Editing a nanobody against an Eimeriidae thioredoxin

The starting design was a nanobody (VHH) that sat with all three CDR loops and part of its framework against a patch of helices and loops on thioredoxin from Eimeriidae. All structures and outcomes here were computed, not measured. Residues are numbered sequentially along each chain, not by an antibody scheme.

Target: MPSQLVKSAQEYDAATQEGTVVVTFFATWNGPSRQIKPFVEEQSNKKEYANFKFVQVDADECPELTEREDVSSMPTLKIYKNGKCIQNLAGANVNTVSECLKKLIQAN

Starting nanobody: QVQLQESGGGLVQAGGSLRLSCVASGRINGIVFSVWFRQAPGKERKFVAAISRRRTAYAESVKGRFTISRDNAKNTVHLQMNSLKPEDTAVYYCHSLPEDEDPFYWGKGTQVTVSS

Structure prediction before any mutation:
Amino acid sequence: MPSQLVKSAQEYDAATQEGTVVVTFFATWNGPSRQIKPFVEEQSNKKEYANFKFVQVDADECPELTEREDVSSMPTLKIYKNGKCIQNLAGANVNTVSECLKKLIQAN
Amino acid sequence: QVQLQESGGGLVQAGGSLRLSCVASGRINGIVFSVWFRQAPGKERKFVAAISRRRTAYAESVKGRFTISRDNAKNTVHLQMNSLKPEDTAVYYCHSLPEDEDPFYWGKGTQVTVSS
Repeated sequence: MPSQLVKSAQEYDAATQEGTVVVTFFATWNGPSRQIKPFVEEQSNKKEYANFKFVQVDADECPELTEREDVSSMPTLKIYKNGKCIQNLAGANVNTVSECLKKLIQAN
Repeated sequence: QVQLQESGGGLVQAGGSLRLSCVASGRINGIVFSVWFRQAPGKERKFVAAISRRRTAYAESVKGRFTISRDNAKNTVHLQMNSLKPEDTAVYYCHSLPEDEDPFYWGKGTQVTVSS
């Protein structure tokens, strides 16, 4: 499924409230983010992840939300299950994201 | 190796002003995301202000009194603090992300003391 771009804390809270939600905090000027963003979008379209909701946050547009969510590295990937953050991948990369998504499938 | 150094703290009377600076050193191409926090003795660290490439944000308690700004020619972020109150007394920390870096970096803090 195409990812949802979130632009406010209110949209973020609504988007992460139910189900399994994969959130990517990124910045367009950030080199590592430019690598991970298209990878995550590719994963979001895979059949095995069809039940996951993919959400992206442009940290540059949402600095208060980025601080509130304690993002300490760019990019950061967060996993929510039914409104609860169950994983936080600071400094996410292709390998760590791929492994995280595979484990998430296996756990359910 | 990126290092952040805060400066500009000190003792000031209520109603006064201070300008804090957070200077990044190392091989960087500017600071593009920066947050100021403060921590009073025995209290949790609290958000003060943030600046990204496109936006600023402020804690409600400092809106209208504090202004965050950036000077990337000097790899520096500033916090202009006006109309200071005793409750602004804290150690102020910068937490900044340089361009093309993964981690945010922490400064060591600078003390601000506002007397009545």

The binder's CDR2 faced the acidic target pair D60 and E61, while CDR3 ran along the target's S72 to M74 loop, making backbone hydrogen bonds. Binder residues V32, F33, R53 and L97 gathered around target W29, and framework residues F37 and F47 rested against target E67. Each candidate was built from, and compared with, the best design so far, called the parent. Edits always refer to the binder.

The first candidate was E99->V in CDR3, where the glutamate only grazed target W29. Due to this edit, the predicted interaction was undermined. No reliable pose emerged, and so faint an original contact does not explain the loss.

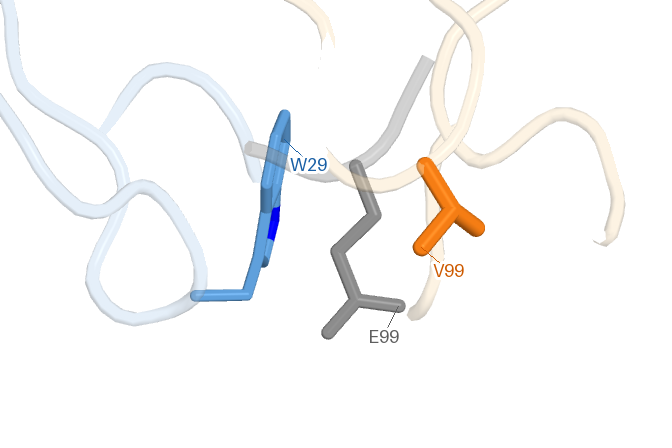
E99->V beside target W29, with the old side chain in gray, the new one in orange and target residues in blue. The close-ups each come from a single predicted structure, whose polar contacts are dashed; the description keeps to bonds found in a majority of the models.

R54->Y replaced a CDR2 arginine that formed salt bridges with target D60 and E61. Per the model, it probably impaired recognition of the target. The binder could not be placed with confidence; a bulky ring may be a poor partner for two carboxylates.

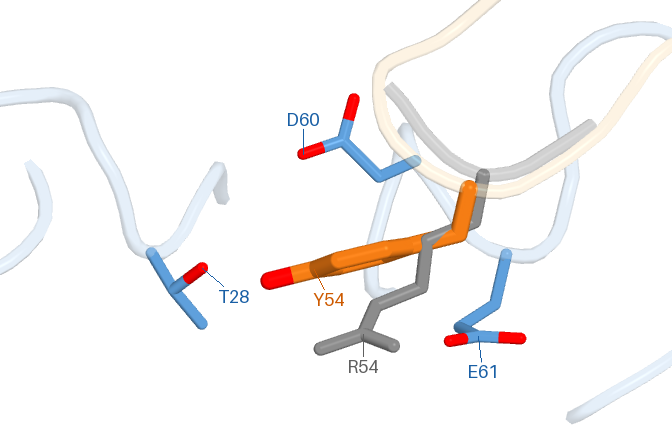
R54->Y near target T28, D60 and E61.

R54->S exchanged the same salt-bridging arginine for serine. The modeled complex suggested tighter binding, and this candidate became the parent. S54 hydrogen bonded to target D60 and E61, with backbone atoms also joining in at D60. A short polar residue apparently suited this acidic pair better than either long or bulky alternative, even without a positive charge.

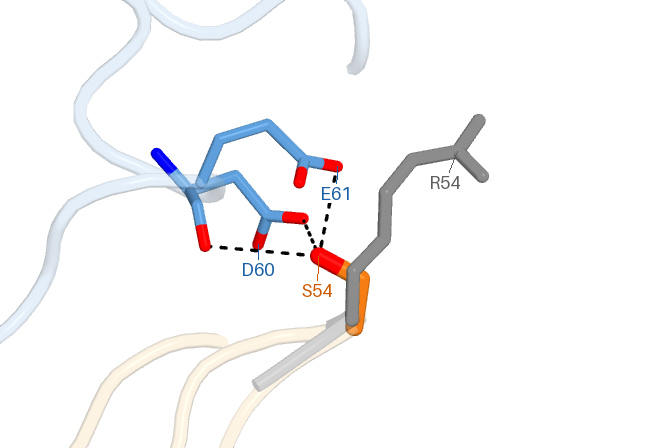
R54->S with target D60 and E61.

S52->Y changed a CDR2 serine that hydrogen bonded to both the backbone and side chain of target D60. It left the binder's predicted hold far looser than the parent's. There was no dependable pose, but tyrosine was probably too large to put its hydroxyl where serine's had been.

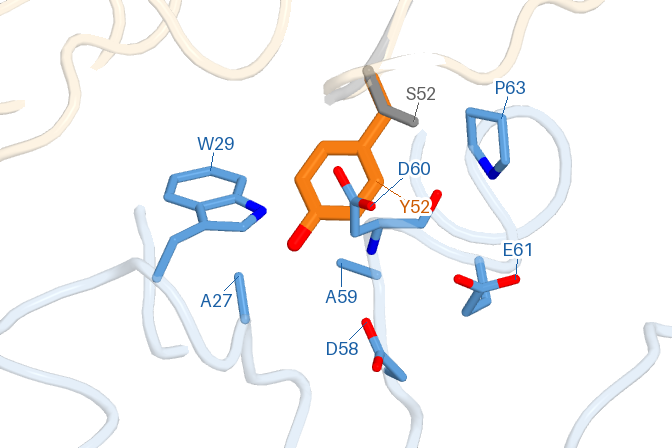
S52->Y overlaid on the parent's pose, near target W29, A59, D60 and E61.

F33->Q removed the CDR1 ring that lay against target W29, A59, P63 and T66. With this edit, the computed interaction was severely undermined. No clear binding mode remained, perhaps because a flexible amide could not replace a broad ring on this largely nonpolar surface.

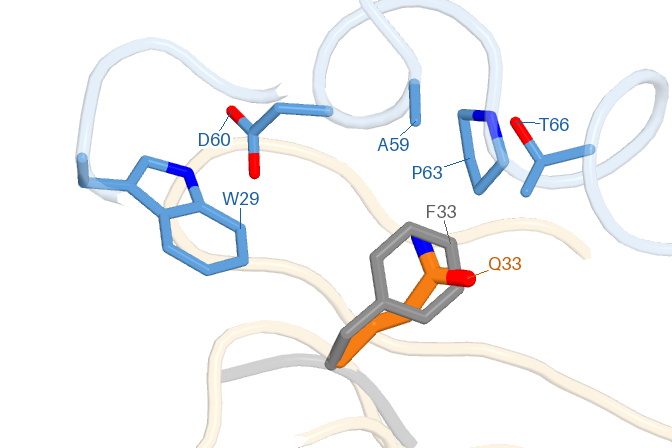
F33->Q overlaid on the parent's pose, among target W29, A59, P63 and T66.

F104->Y added a hydroxyl to the CDR3 phenylalanine that covered target S72, S73 and M74 and shared a backbone hydrogen bond with S72. Per the model, recognition was probably much impaired. The pose was uncertain. The ring's tip may have had no room for a hydroxyl, or no partner to compensate for burying it.

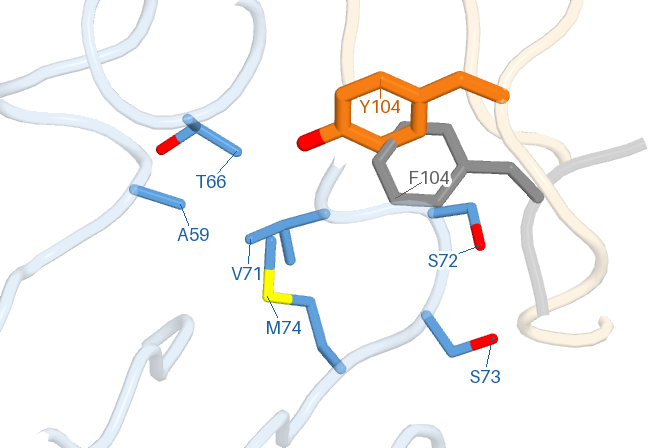
F104->Y beside target V71, S72, S73 and M74.

F33->P put proline in place of the ring touching target W29, A59, P63 and T66. Modeling suggested that this greatly loosened binding, and it gave no trustworthy placement. Proline likely gave up most of the packing, and its constrained backbone may also have distorted CDR1.

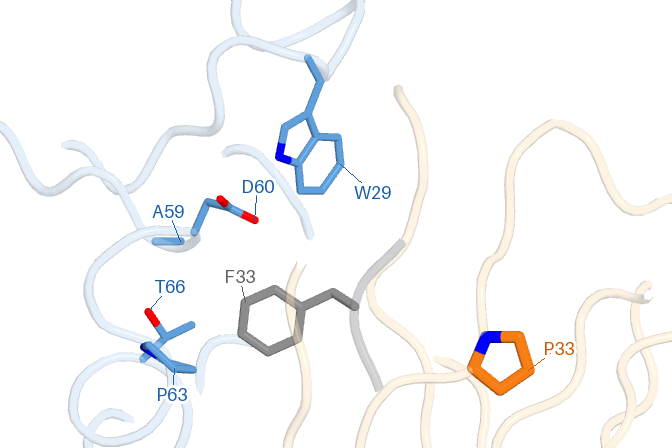
F33->P overlaid on the parent's pose, with target W29, A59, P63 and T66.

R55->Y replaced the CDR2 arginine that leaned on target E61 and P63 and formed a salt bridge with E61. It left the expected hold on the target much looser. The complex was poorly defined, and losing the charge pair was a plausible cause.

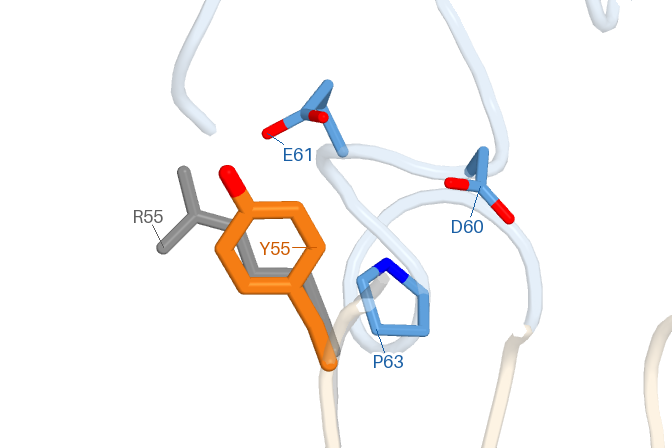
R55->Y overlaid on the parent's pose, near target D60, E61 and P63.

V32->A + R53->V shortened a CDR1 and a CDR2 side chain that both touched target W29; the backbone of R53 also hydrogen bonded to target D60. Due to the pair, the predicted interaction was reinforced, and both edits were carried forward. Those contacts all survived, and binder D100 gained a hydrogen bond to the backbone of target G31. Compact nonpolar residues may have settled around the tryptophan more easily, though neither edit can be credited alone.

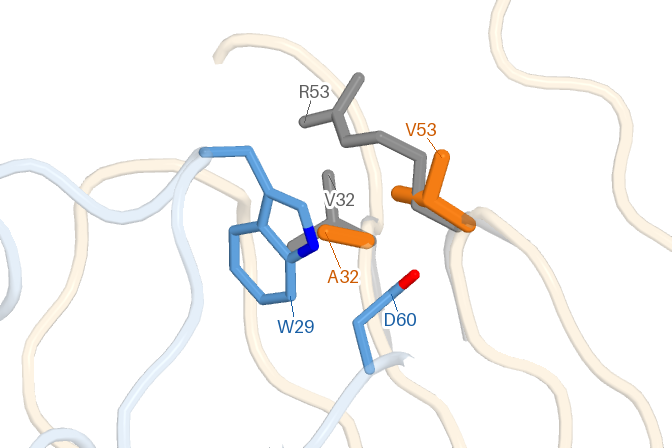
V32->A + R53->V with target W29 and D60.

D100->E lengthened the CDR3 aspartate that now bonded to target G31. Per the model, this probably impaired recognition. E100 found no stable contact. Binder E101 picked up packing against target P32 but lost its backbone bond to target N30, and binder D102 lost its bonds to target S73 and M74. One extra methylene seemed to unsettle the neighboring stretch of loop.

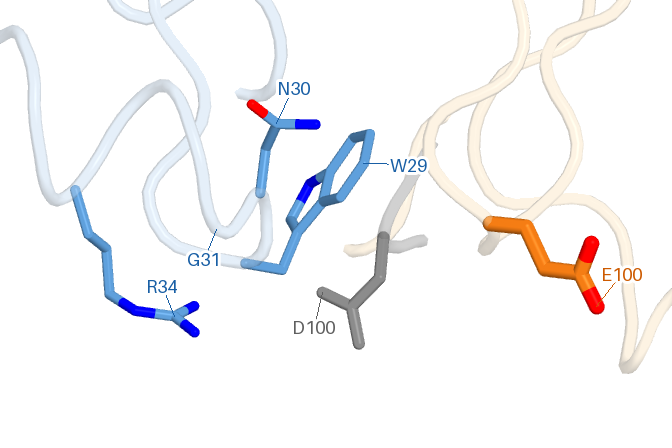
D100->E near target W29, N30, G31 and R34.

S54->G + D100->K replaced both the serine bonded to target D60 and E61 and the aspartate bonded to target G31. The modeling suggested far looser binding than the parent's, with no convincing pose. Glycine removed a hydroxyl, and lysine may have brought positive charge too near target R34, but the two effects could not be separated.

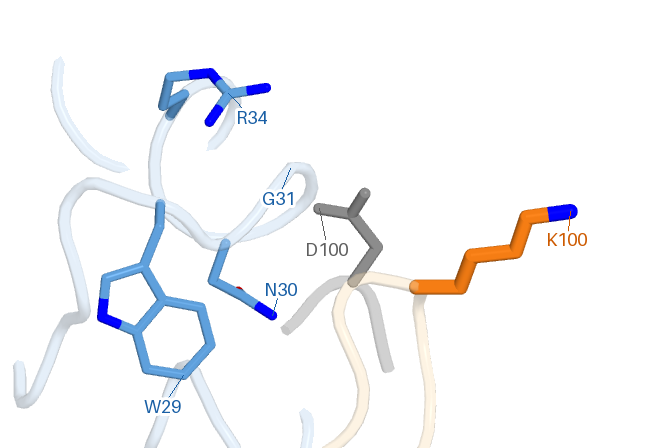
The D100->K edit near target W29, N30, G31 and R34.

L97->K changed the CDR3 leucine that spanned target W29 and M74. It left the predicted hold far looser. No reliable arrangement was found, probably because burying a charge between tryptophan and methionine is costly.

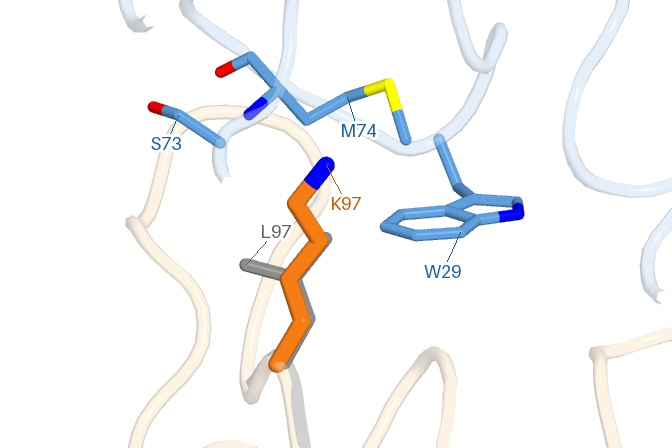
L97->K overlaid on the parent's pose, with target W29, S73 and M74.

F33->Y added a hydroxyl to the ring lying on target W29, A59, P63 and T66. The modeled interaction was reinforced, making this the new parent. Y33 kept target W29 and P63, gave up A59 and T66, and hydrogen bonded to E67. Binder A57 and H95 gained contacts with target P63 and S72, respectively, and the backbone of binder E99 took over from D100 in bonding to target G31. Tyrosine likely helped by preserving aromatic packing while reaching a polar partner.

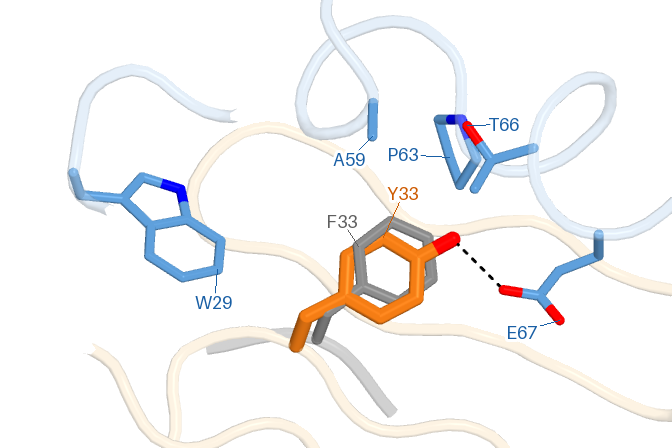
F33->Y among target W29, A59, P63, T66 and E67.

S52->R put a positive charge where serine had hydrogen bonded to target D60. Per the model, recognition probably suffered badly, and the binder had no well-defined position. As with tyrosine, size was the likely problem, despite the nearby acidic residues.

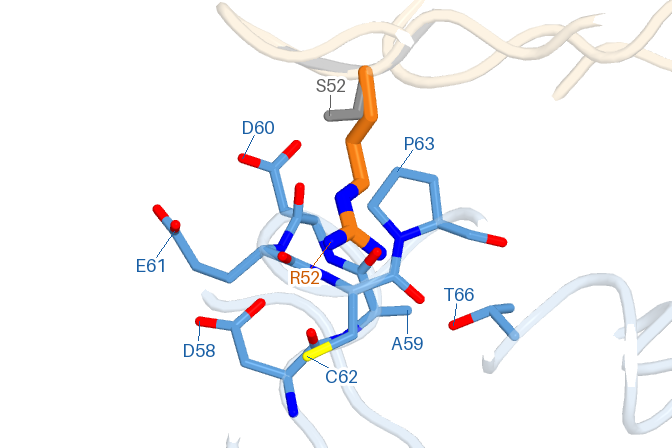
S52->R overlaid on the parent's pose, near target D58, D60, E61 and P63.

S52->K replaced that same serine, at target D60, with lysine. Modeling suggested that binding loosened greatly, again without a credible pose. Three larger residues had now fared poorly here, pointing to a cramped site that suited a short hydrogen bond donor.

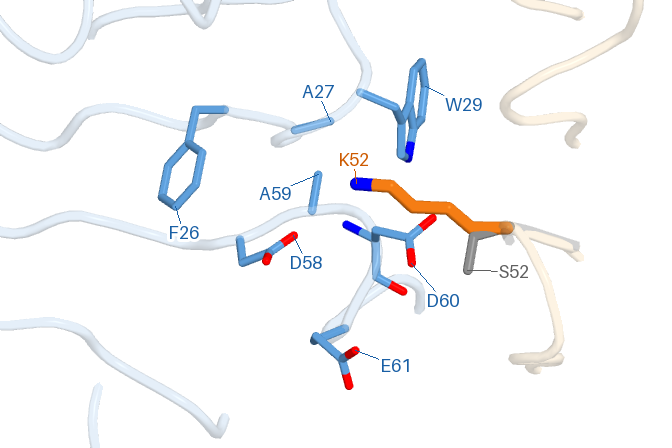
S52->K overlaid on the parent's pose, near target W29, D58, D60 and E61.

D102->I changed a CDR3 aspartate that touched target P32 and used its backbone to bond with target S73 and M74. It left the predicted hold tighter, and the edit was kept. I102 retained the P32 contact and the M74 bond, while the S73 bond and the bond from binder E99 to target G31 disappeared. A nonpolar side chain beside proline may have been worth more than those bonds.

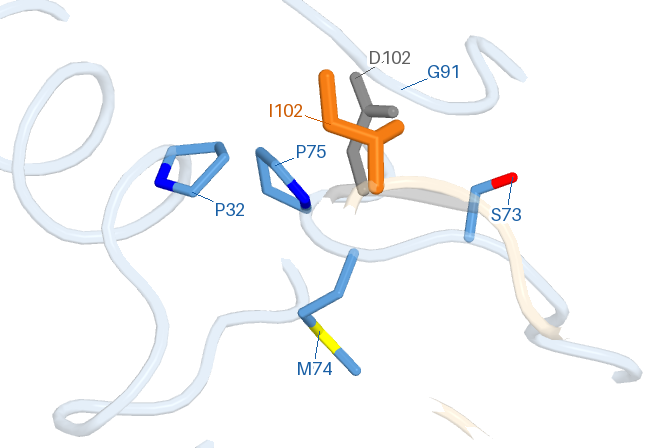
D102->I with target P32, S73 and M74.

Y33->W enlarged the ring that rested on target W29 and P63 and hydrogen bonded to E67. Due to this edit, the computed interaction was strongly undermined. W33 touched target W29, P63 and T66 and bonded to the backbone of A59 instead of to E67. Binder F47 shifted from target E67 to E64, and binder A57 lost target P63 and E64, although binder A50 reached P63 and binder H95 bonded to E67. The larger ring probably forced a less favorable seating on this helix.

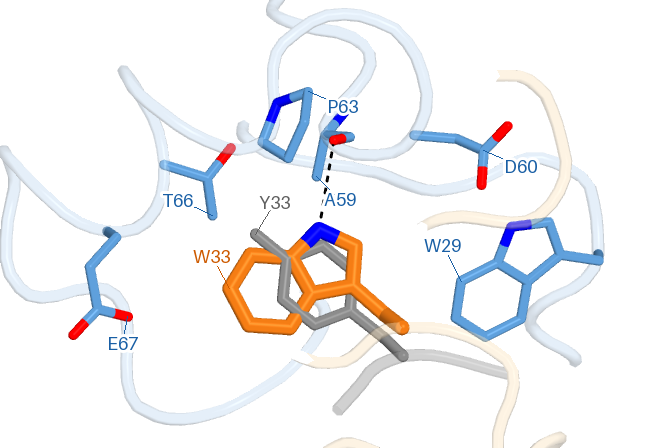
Y33->W among target W29, A59, P63, T66 and E67.

The best design therefore carried V32->A + F33->Y + R53->V + R54->S + D102->I. It was predicted to bind far better than the start, with moderate confidence in its modeled interface.

Final nanobody: QVQLQESGGGLVQAGGSLRLSCVASGRINGIAYSVWFRQAPGKERKFVAAISVSRTAYAESVKGRFTISRDNAKNTVHLQMNSLKPEDTAVYYCHSLPEDEIPFYWGKGTQVTVSS

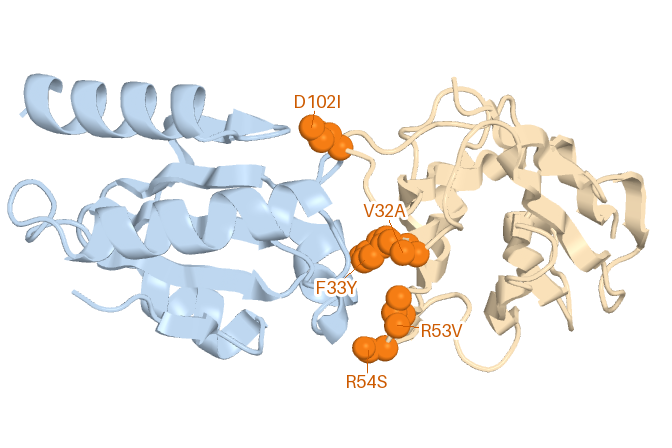
The whole final complex, with the target in pale blue, the binder in pale orange and side chains that differ from the start as orange spheres.

Overall, the predictions favored nonpolar cover around target W29: binder A32 and V53, tested only together, and L97 reaching across to target M74. Binder position 33 did best with a single aromatic ring, especially tyrosine bonded to target E67. Against target D60 and E61, they favored serines at binder positions 52 and 54, with R55 supplying the salt bridge. In CDR3, they favored I102 beside target P32 and F104 along the target's S72 to M74 loop, both making backbone hydrogen bonds, with E99 and D100 left alone.

They disfavored large residues at binder position 52, tyrosine at 54, 55 or 104, lysine at 97, and glutamine, proline or tryptophan at 33. Even beside the target's acidic patch, fitting the available space appeared to matter more than adding positive charge.